# Side chains at the interface of a nanobody and a RelE/ParE toxin

The starting design is a 121-residue nanobody (VHH) modelled against a RelE/ParE family toxin from a type II toxin-antitoxin system of Mycobacteriales. All structures and outcomes here are computed predictions, not assay results.

Target sequence: MTGERVVLSPSVDEWLRAAKESAQLREKFKKAQKAIRMMREVGPTYPSFRTHQMQHLKGPGDVPIWNSYVENNTPQAWRMYWVRRDDGAVQIVSIGPHDHEPGAQPPA

Starting binder sequence: QLQLVESGGGLVQPGGSLRLSCAASGFTSSLLYMAWVRQPHGKGLEYIATIDQDTGGTWYSDSVKGRFTISRDNAKNTLYLQMNSLKPEDTAMYYCARLQGFVFRGPGDYKGQGTQVTVSS

Folding the sequences together gives this model.
């Protein structure tokens, strides 16, 4: 397999379920769903992700936090933030626009 | 109210083992990360192991990776730290901590009173 095993934090999973039923979030839901699929199938090197490590933000125990773009060429382009678990899986901990605080609930 | 009570510390020889326990009550459920942090005398807090209570994911600092194991007993709401191959530099006050479910917060939002671990001949 060339991609990653992906785990969603509960806040991300809950947001996806709500966004699926929302006309207002339909476009963001589709982009997020595709981004998660591409993480599973291709992994962090998928070119439109433009994956980079956050230099000044760390998770508990100083774990690196990674940033991959969910959309491009828009103001406040949405990202997904993720950490690599000890078991090797990618855990997506937050999704939201550029000014979104990682770990906060995604915008409604 | 959240309460965290650590136990299981003590004096142990280098190369020995200890198991720390953290009894937790009153915590919020769905966004909870739990961690073990330690503070050597006169020094700052060091995160050493973290568990995501919902997904089961774990993370370890390089200083303990391969020697320490974080785990949880869901039936008892108890967090454990199994410490093997202990070294004098592991000597510290050990705290159980609740993290607000956000990976970007500083050292533990709430921690217990601690349990002392001393590794010495």
């Amino acid at each position: 397999m060339t991609g990653e095993r992906v785990v969603l934090s509960p806040s991300v999973d809950e947001w996806l379920r709500a966004a699926k039923e929302s006309a207002q979030l339909r476009e963001k839901f589709k982009k997020a769903q595709k981004a998660i699929r591409m993480m599973r199938e291709v992994g962090p090197t998928y070119p439109s992700f433009r994956t980079h490590q956050m230099q000044h933000l760390k998770g508990p125990g100083d774990v690196p936090i990674w940033n991959s773009y969910v959309e491009n060429n828009t103001p406040q382009a949405w990202r997904m933030y993720w950490v690599r678990r000890d078991d090797g899986a990618v855990q997506i901990v937050s999704i939201g626009p550029h000014d979104h605080e990682p770990g906060a609930q995604p915008p409604a | 109210q959240l309460q965290l009570v650590e136990s299981g510390g003590g004096l142990v020889q280098p190369g020995g083992s200890l198991r720390l326990s953290c009894a937790a009550s009153g915590f919020t459920s769905s966004l909870l990360y739990m961690a073990w942090v330690r503070q050597p005398h006169g020094k700052g807090l060091e995160y050493i192991a973290t568990i995501d209570q919902d997904t089961g994911g774990t993370w370890y600092s390089d200083s303990v990776k391969g020697r320490f194991t974080i785990s949880r007993d869901n039936a008892k709401n108890t967090l454990y730290l199994q410490m093997n191959s202990l070294k004098p530099e592991d000597t510290a006050m050990y705290y159980c901590a609740r993290l607000q479910g956000f990976v970007f917060r500083g050292p533990g939002d709430y921690k217990g009173q601690g349990t002392q671990v001393t590794v010495s001949s």

Numbering is sequential along each chain and follows no antibody scheme.

The binder leans on its CDR2 loop. Its D52 and T55 hydrogen-bond to target Q91, its T58 pairs backbones with target D86, and its W59 lies against target V63, V83 and R85. From CDR3, binder L99 rests on target P60, and binder F104 on target L57 and I65.

## Step 1: L31G

Judged against the starting design, the L31G variant's predicted hold on the target is firmer. This CDR1 position makes no lasting contact as leucine or glycine, so the effect is probably indirect, perhaps through a more flexible loop. Binder Y33 gains a hydrogen bond to target S9, while binder Y47 leaves target G61. The change is carried forward.

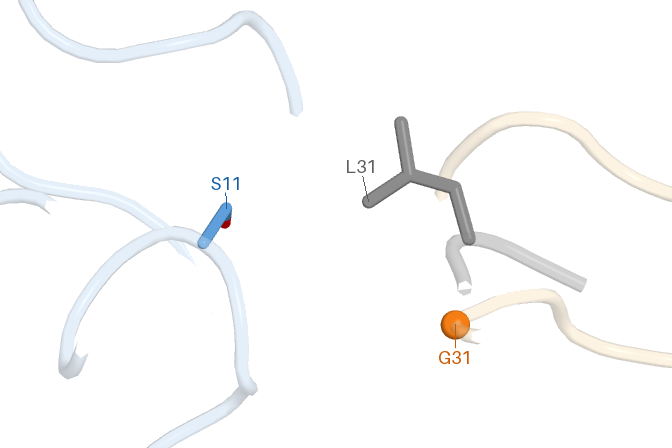
L31G is shown with target S11, the old side chain in gray, the new residue in orange and the target in blue. Each close-up shows one of several predicted models, with close polar atoms joined by dashes; the text goes by what most predictions agree on, which may be fewer bonds.

## Step 2: G57T and T58F

Against the best design so far, G57T with T58F likely loses on predicted binding, and heavily. In CDR2, binder G57 grazes target R85, and binder T58 pairs backbones with target D86. The variant cannot be placed reliably. Added bulk may disturb that pairing, but either change could be responsible.

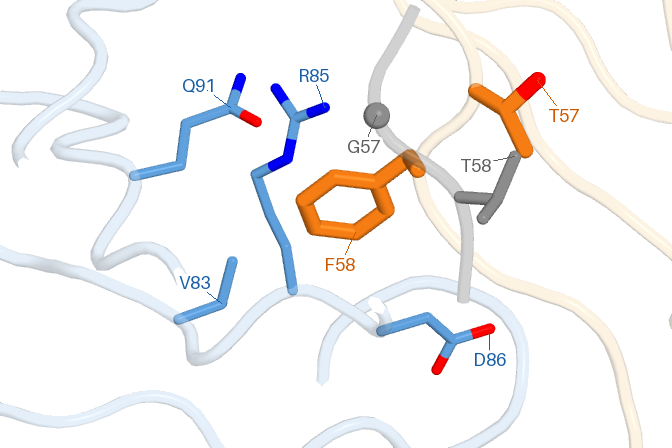
G57T and T58F appear with target V83, R85, D86 and Q91.

## Step 3: G57A and V103I

The model says G57A with V103I greatly weakens the interface. Beforehand, binder G57 skims target R85, and binder V103 in CDR3 lies against target L57 and P102. Each change adds just one carbon, yet no dependable pose remains. This step cannot separate their effects.

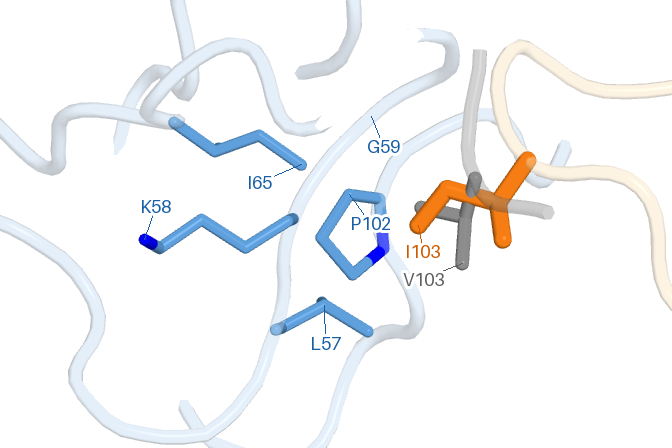
V103I appears with target L57, I65 and P102.

## Step 4: W59Y and F102M

W59Y with F102M leaves predicted affinity sharply diminished versus the best design so far. Binder W59 covers target V63, V83, R85 and Q91, while binder F102 in CDR3 meets target G59, P60, V63, I65 and V83. The variant finds no convincing fit. Together, a smaller ring and a flexible chain may cover this partly hydrophobic surface poorly.

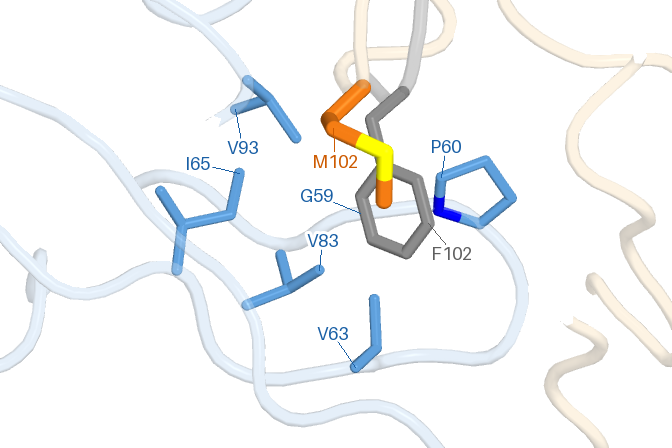
F102M is drawn among target P60, V63, I65 and V83.

## Step 5: Y33N

Introduce Y33N and what you get is a steep decline in predicted binding. Binder Y33 in CDR1 hydrogen-bonds to target S9, and with the shorter asparagine the binder's placement becomes uncertain. The starting design docks without that bond, so the missing aromatic ring may matter more than the bond does.

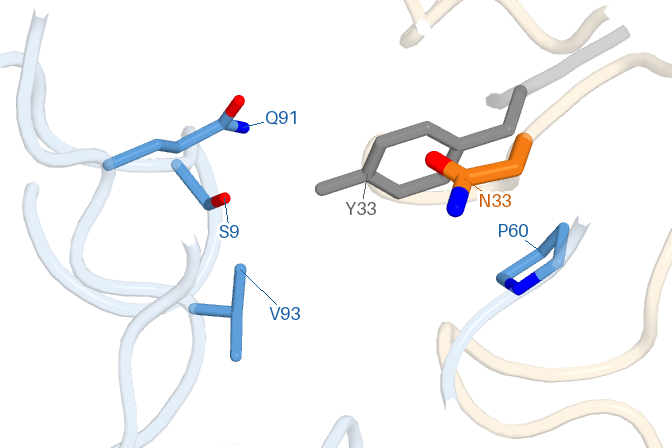
Y33N is shown with target S9, P60, Q91 and V93.

## Step 6: R105N

With R105N, modelled binding weakens greatly. Binder R105, a framework residue just after CDR3, forms a salt bridge with target E101. Asparagine has neither the charge nor the reach of arginine, which may explain why the variant has no reliable pose.

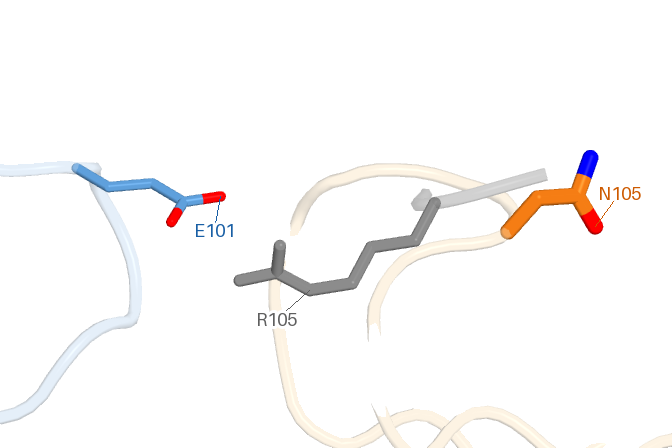
R105N is shown with target E101.

## Step 7: F102Y

Judged against the best design so far, the F102Y variant's predicted hold is far looser. Binder F102 sits among nonpolar target residues, including P60, V63, I65 and V83, whereas the tyrosine variant cannot be positioned with confidence. Burying a hydroxyl without a hydrogen-bond partner is costly, and that is a plausible cause here.

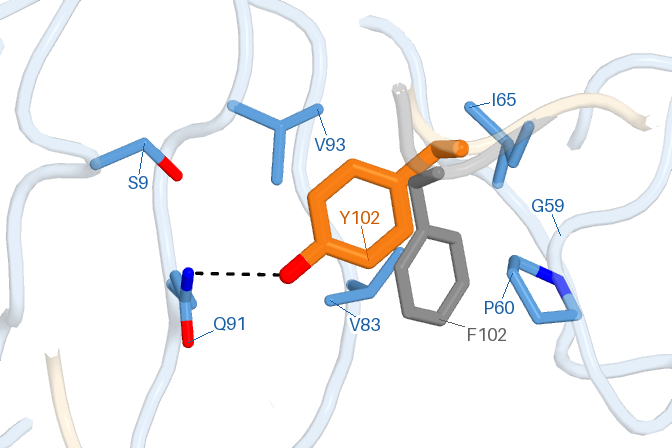
F102Y is drawn among target P60, I65, V83 and V93.

## Step 8: D54Y and F104T

Against the best design so far, D54Y with F104T likely wins on predicted binding. Binder position 54 in CDR2 rests on target P10 before and after, and an aromatic ring may suit that proline better than a carboxylate does. In CDR3, binder F104 by now only brushes target K58, and threonine lightly touches target K58 and P60.

Binder T55 also settles against target Q91, while binder Y33 loses its bond to target S9. Neither change can take sole credit, and both are carried forward.

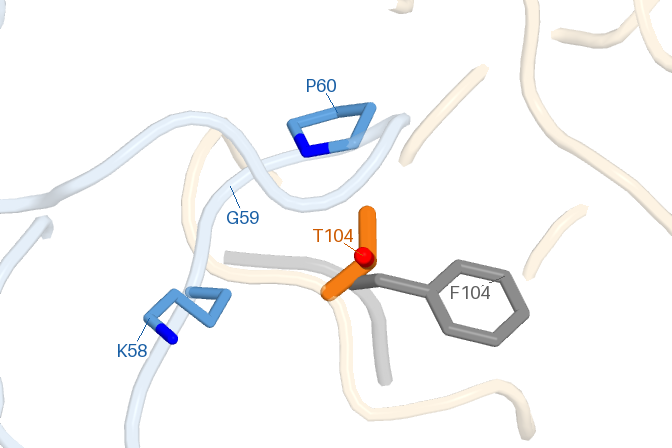
F104T appears with target K58, G59 and P60.

## Step 9: G57D

The model says G57D severely weakens the interface. Binder G57 lies at the edge of target R85, so an acid might look attractive, yet no trustworthy pose emerges. Threonine and alanine here also belong to poorly ranked variants, suggesting that this spot needs glycine's small size or backbone freedom.

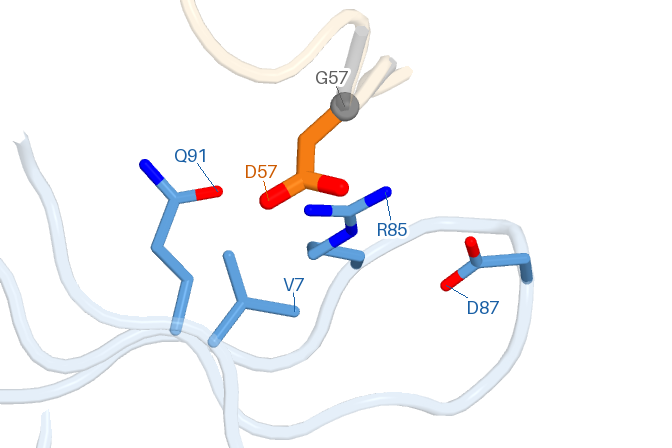
G57D, laid onto the earlier design's pose, appears with target V7, R85, D87 and Q91.

## Step 10: D52P

Under D52P, computed affinity is greatly diminished versus the best design so far. Binder D52 hydrogen-bonds to Q91 on a target strand, and the variant has no well-defined placement. Proline's side chain cannot make that bond, and its ring may also distort CDR2.

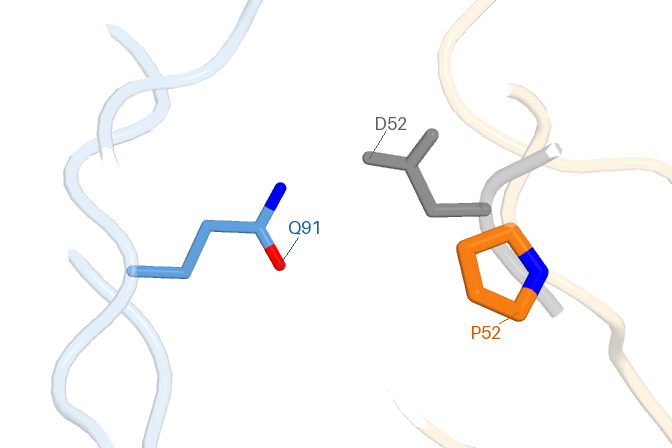
D52P is shown with target Q91.

## Step 11: T104I

Introduce T104I and what you get is a large decline in predicted binding. Where binder T104 only grazes target K58 and P60, isoleucine presses against target G59 and P60 and pairs backbones with target K58. Elsewhere, binder T55 loses its packing against target Q91. These contacts do not readily explain so large a drop, and a residue that touches more of the target need not improve the design.

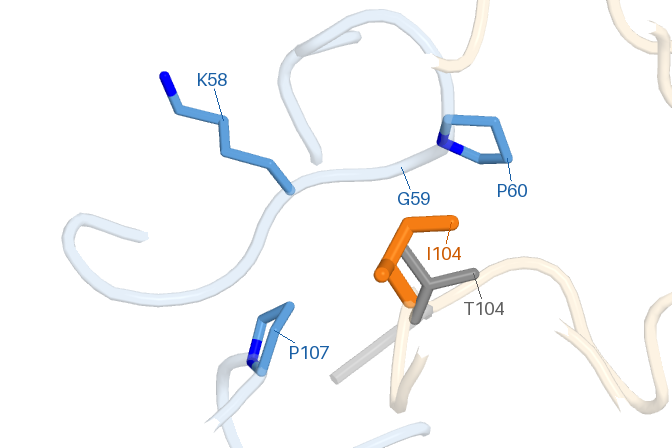
T104I appears with target K58, G59, P60 and P107.

## Step 12: G57N and R105E

With G57N and R105E, predicted binding weakens sharply. In the best design so far, binder G57 skims target R85, and binder R105 now lies against target L57. The variant lacks a credible pose. Replacing the glycine and reversing the charge could each hurt, since both positions have already responded badly to single changes.

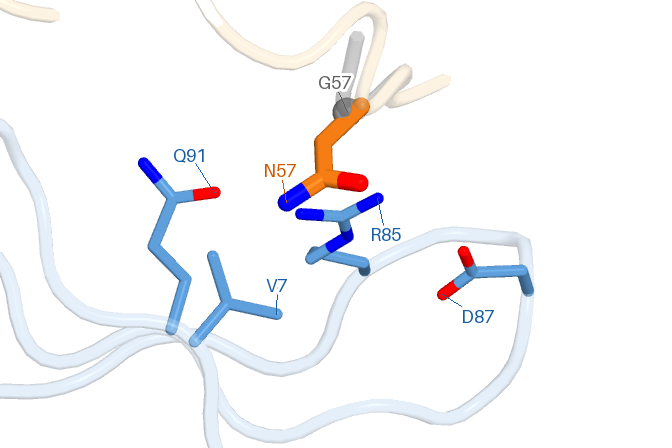
G57N, laid onto the earlier design's pose, appears with target V7, R85, D87 and Q91.

## Step 13: T50R and T104I

Judged against the best design so far, the modelled hold of the variant carrying T50R and T104I is much looser. Binder T50 in CDR2 rests on target P60, which binder T104 also brushes, and after the changes the pose is unresolved. Arginine may crowd this target loop, but T104I is damaging alone, so the effect of T50R is unknown.

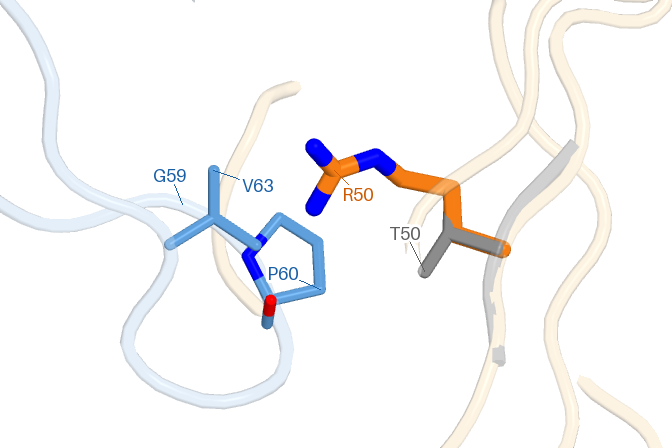
T50R, laid onto the earlier design's pose, appears with target G59, P60 and V63.

## Step 14: Y54K and V103I

Against the best design so far, Y54K with V103I likely wins on computed binding. Binder K54 keeps the contact with target P10, so that contact needs no ring. Binder I103 retains target L57, I65 and P102 and also reaches target V93, plausibly filling hydrophobic space.

Hydrogen bonds form from binder Y33 to target S9, and from the backbones of binder Y47 and T55 to target G61 and R85 respectively, though binder T55 stops packing against target Q91. Credit cannot be divided, and both changes are carried forward. That isoleucine is tolerated here points to G57A as the likelier problem in step 3.

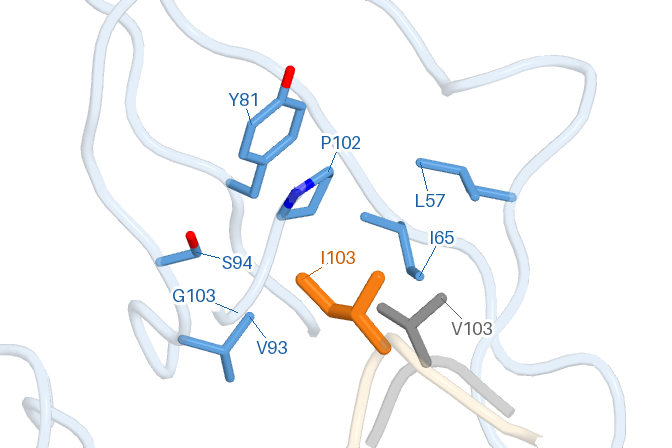
V103I is drawn among target L57, I65, V93 and P102.

## Step 15: F102L

The model says F102L weakens the interface. Leucine touches target V93 but gives up the ring's contacts with target G59, P60, V63 and V83. Binder L99 also leaves target P60, and binder T55 and T104 lose their respective hydrogen bonds to target Q91 and P102. Hydrophobicity alone seems insufficient without phenylalanine's broad, flat shape.

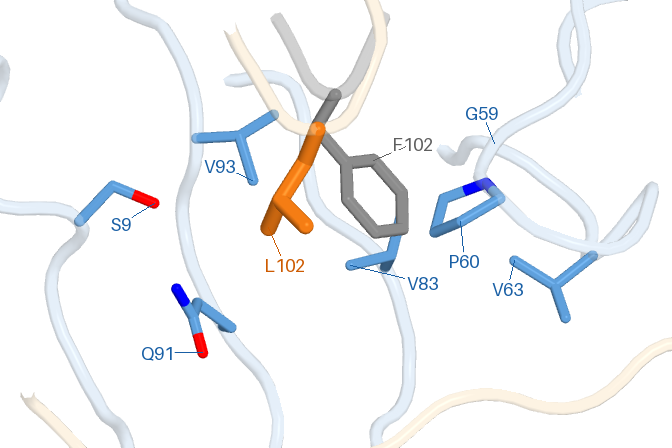
F102L is drawn among target P60, V63, V83 and V93.

## Step 16: W59M

W59M leaves expected affinity far below that of the best design so far. Binder W59 spans target V63, V83, R85 and Q91 and hydrogen-bonds to the backbone of target R84. Methionine lacks both the wide ring and its NH donor, which probably explains why no reliable fit is found.

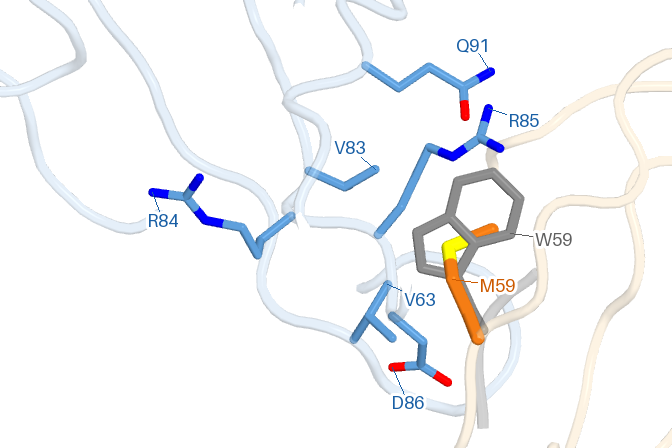
W59M appears with target V63, V83, R84, R85 and Q91.

## Step 17: D52H

Introduce D52H and what you get is a steep decline in modelled binding. Binder D52 hydrogen-bonds to target Q91, while the histidine variant cannot be placed with any certainty. Histidine can form hydrogen bonds too, so this result and the proline one suggest that aspartate's size, geometry or charge matters.

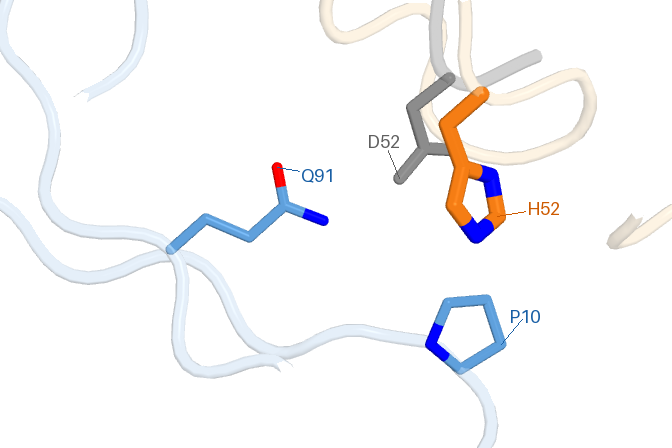
D52H is shown with target P10 and Q91.

## What this target wants from a binder

The best design overall comes from step 14. It differs from the start by L31G, D54K, V103I and F104T, ranks far higher in predicted binding, and has a confidently modelled interface.

Final binder sequence: QLQLVESGGGLVQPGGSLRLSCAASGFTSSGLYMAWVRQPHGKGLEYIATIDQKTGGTWYSDSVKGRFTISRDNAKNTLYLQMNSLKPEDTAMYYCARLQGFITRGPGDYKGQGTQVTVSS

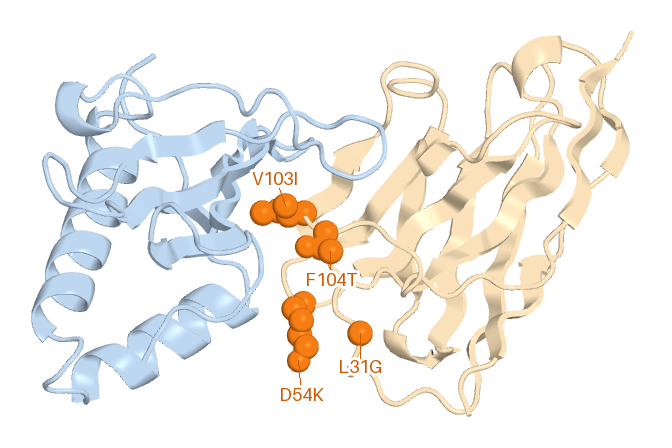
The final complex shows the target in pale blue and the binder in pale orange, with side chains that differ from the start as orange spheres.

The predictions favor a hydrophobic core of binder W59 and F102 over target V63 and V83, with binder I103 reaching toward target L57, I65 and V93. Around that core they favor the binder's aspartate at 52 facing target Q91, tyrosine at 33, arginine at 105, and glycine at 31 and 57. Binder T55 and T58 add hydrogen bonds along target R85 and D86. Lysine at binder 54 and threonine at 104 suit the best design, although they, like I103, enter only through paired changes.

The predictions disfavor giving binder position 57 a side chain, shrinking the aromatic residues at 33 or 59, and placing tyrosine or leucine at 102. They also weigh against proline or histidine at 52, isoleucine at 104, and giving up the arginine at 105.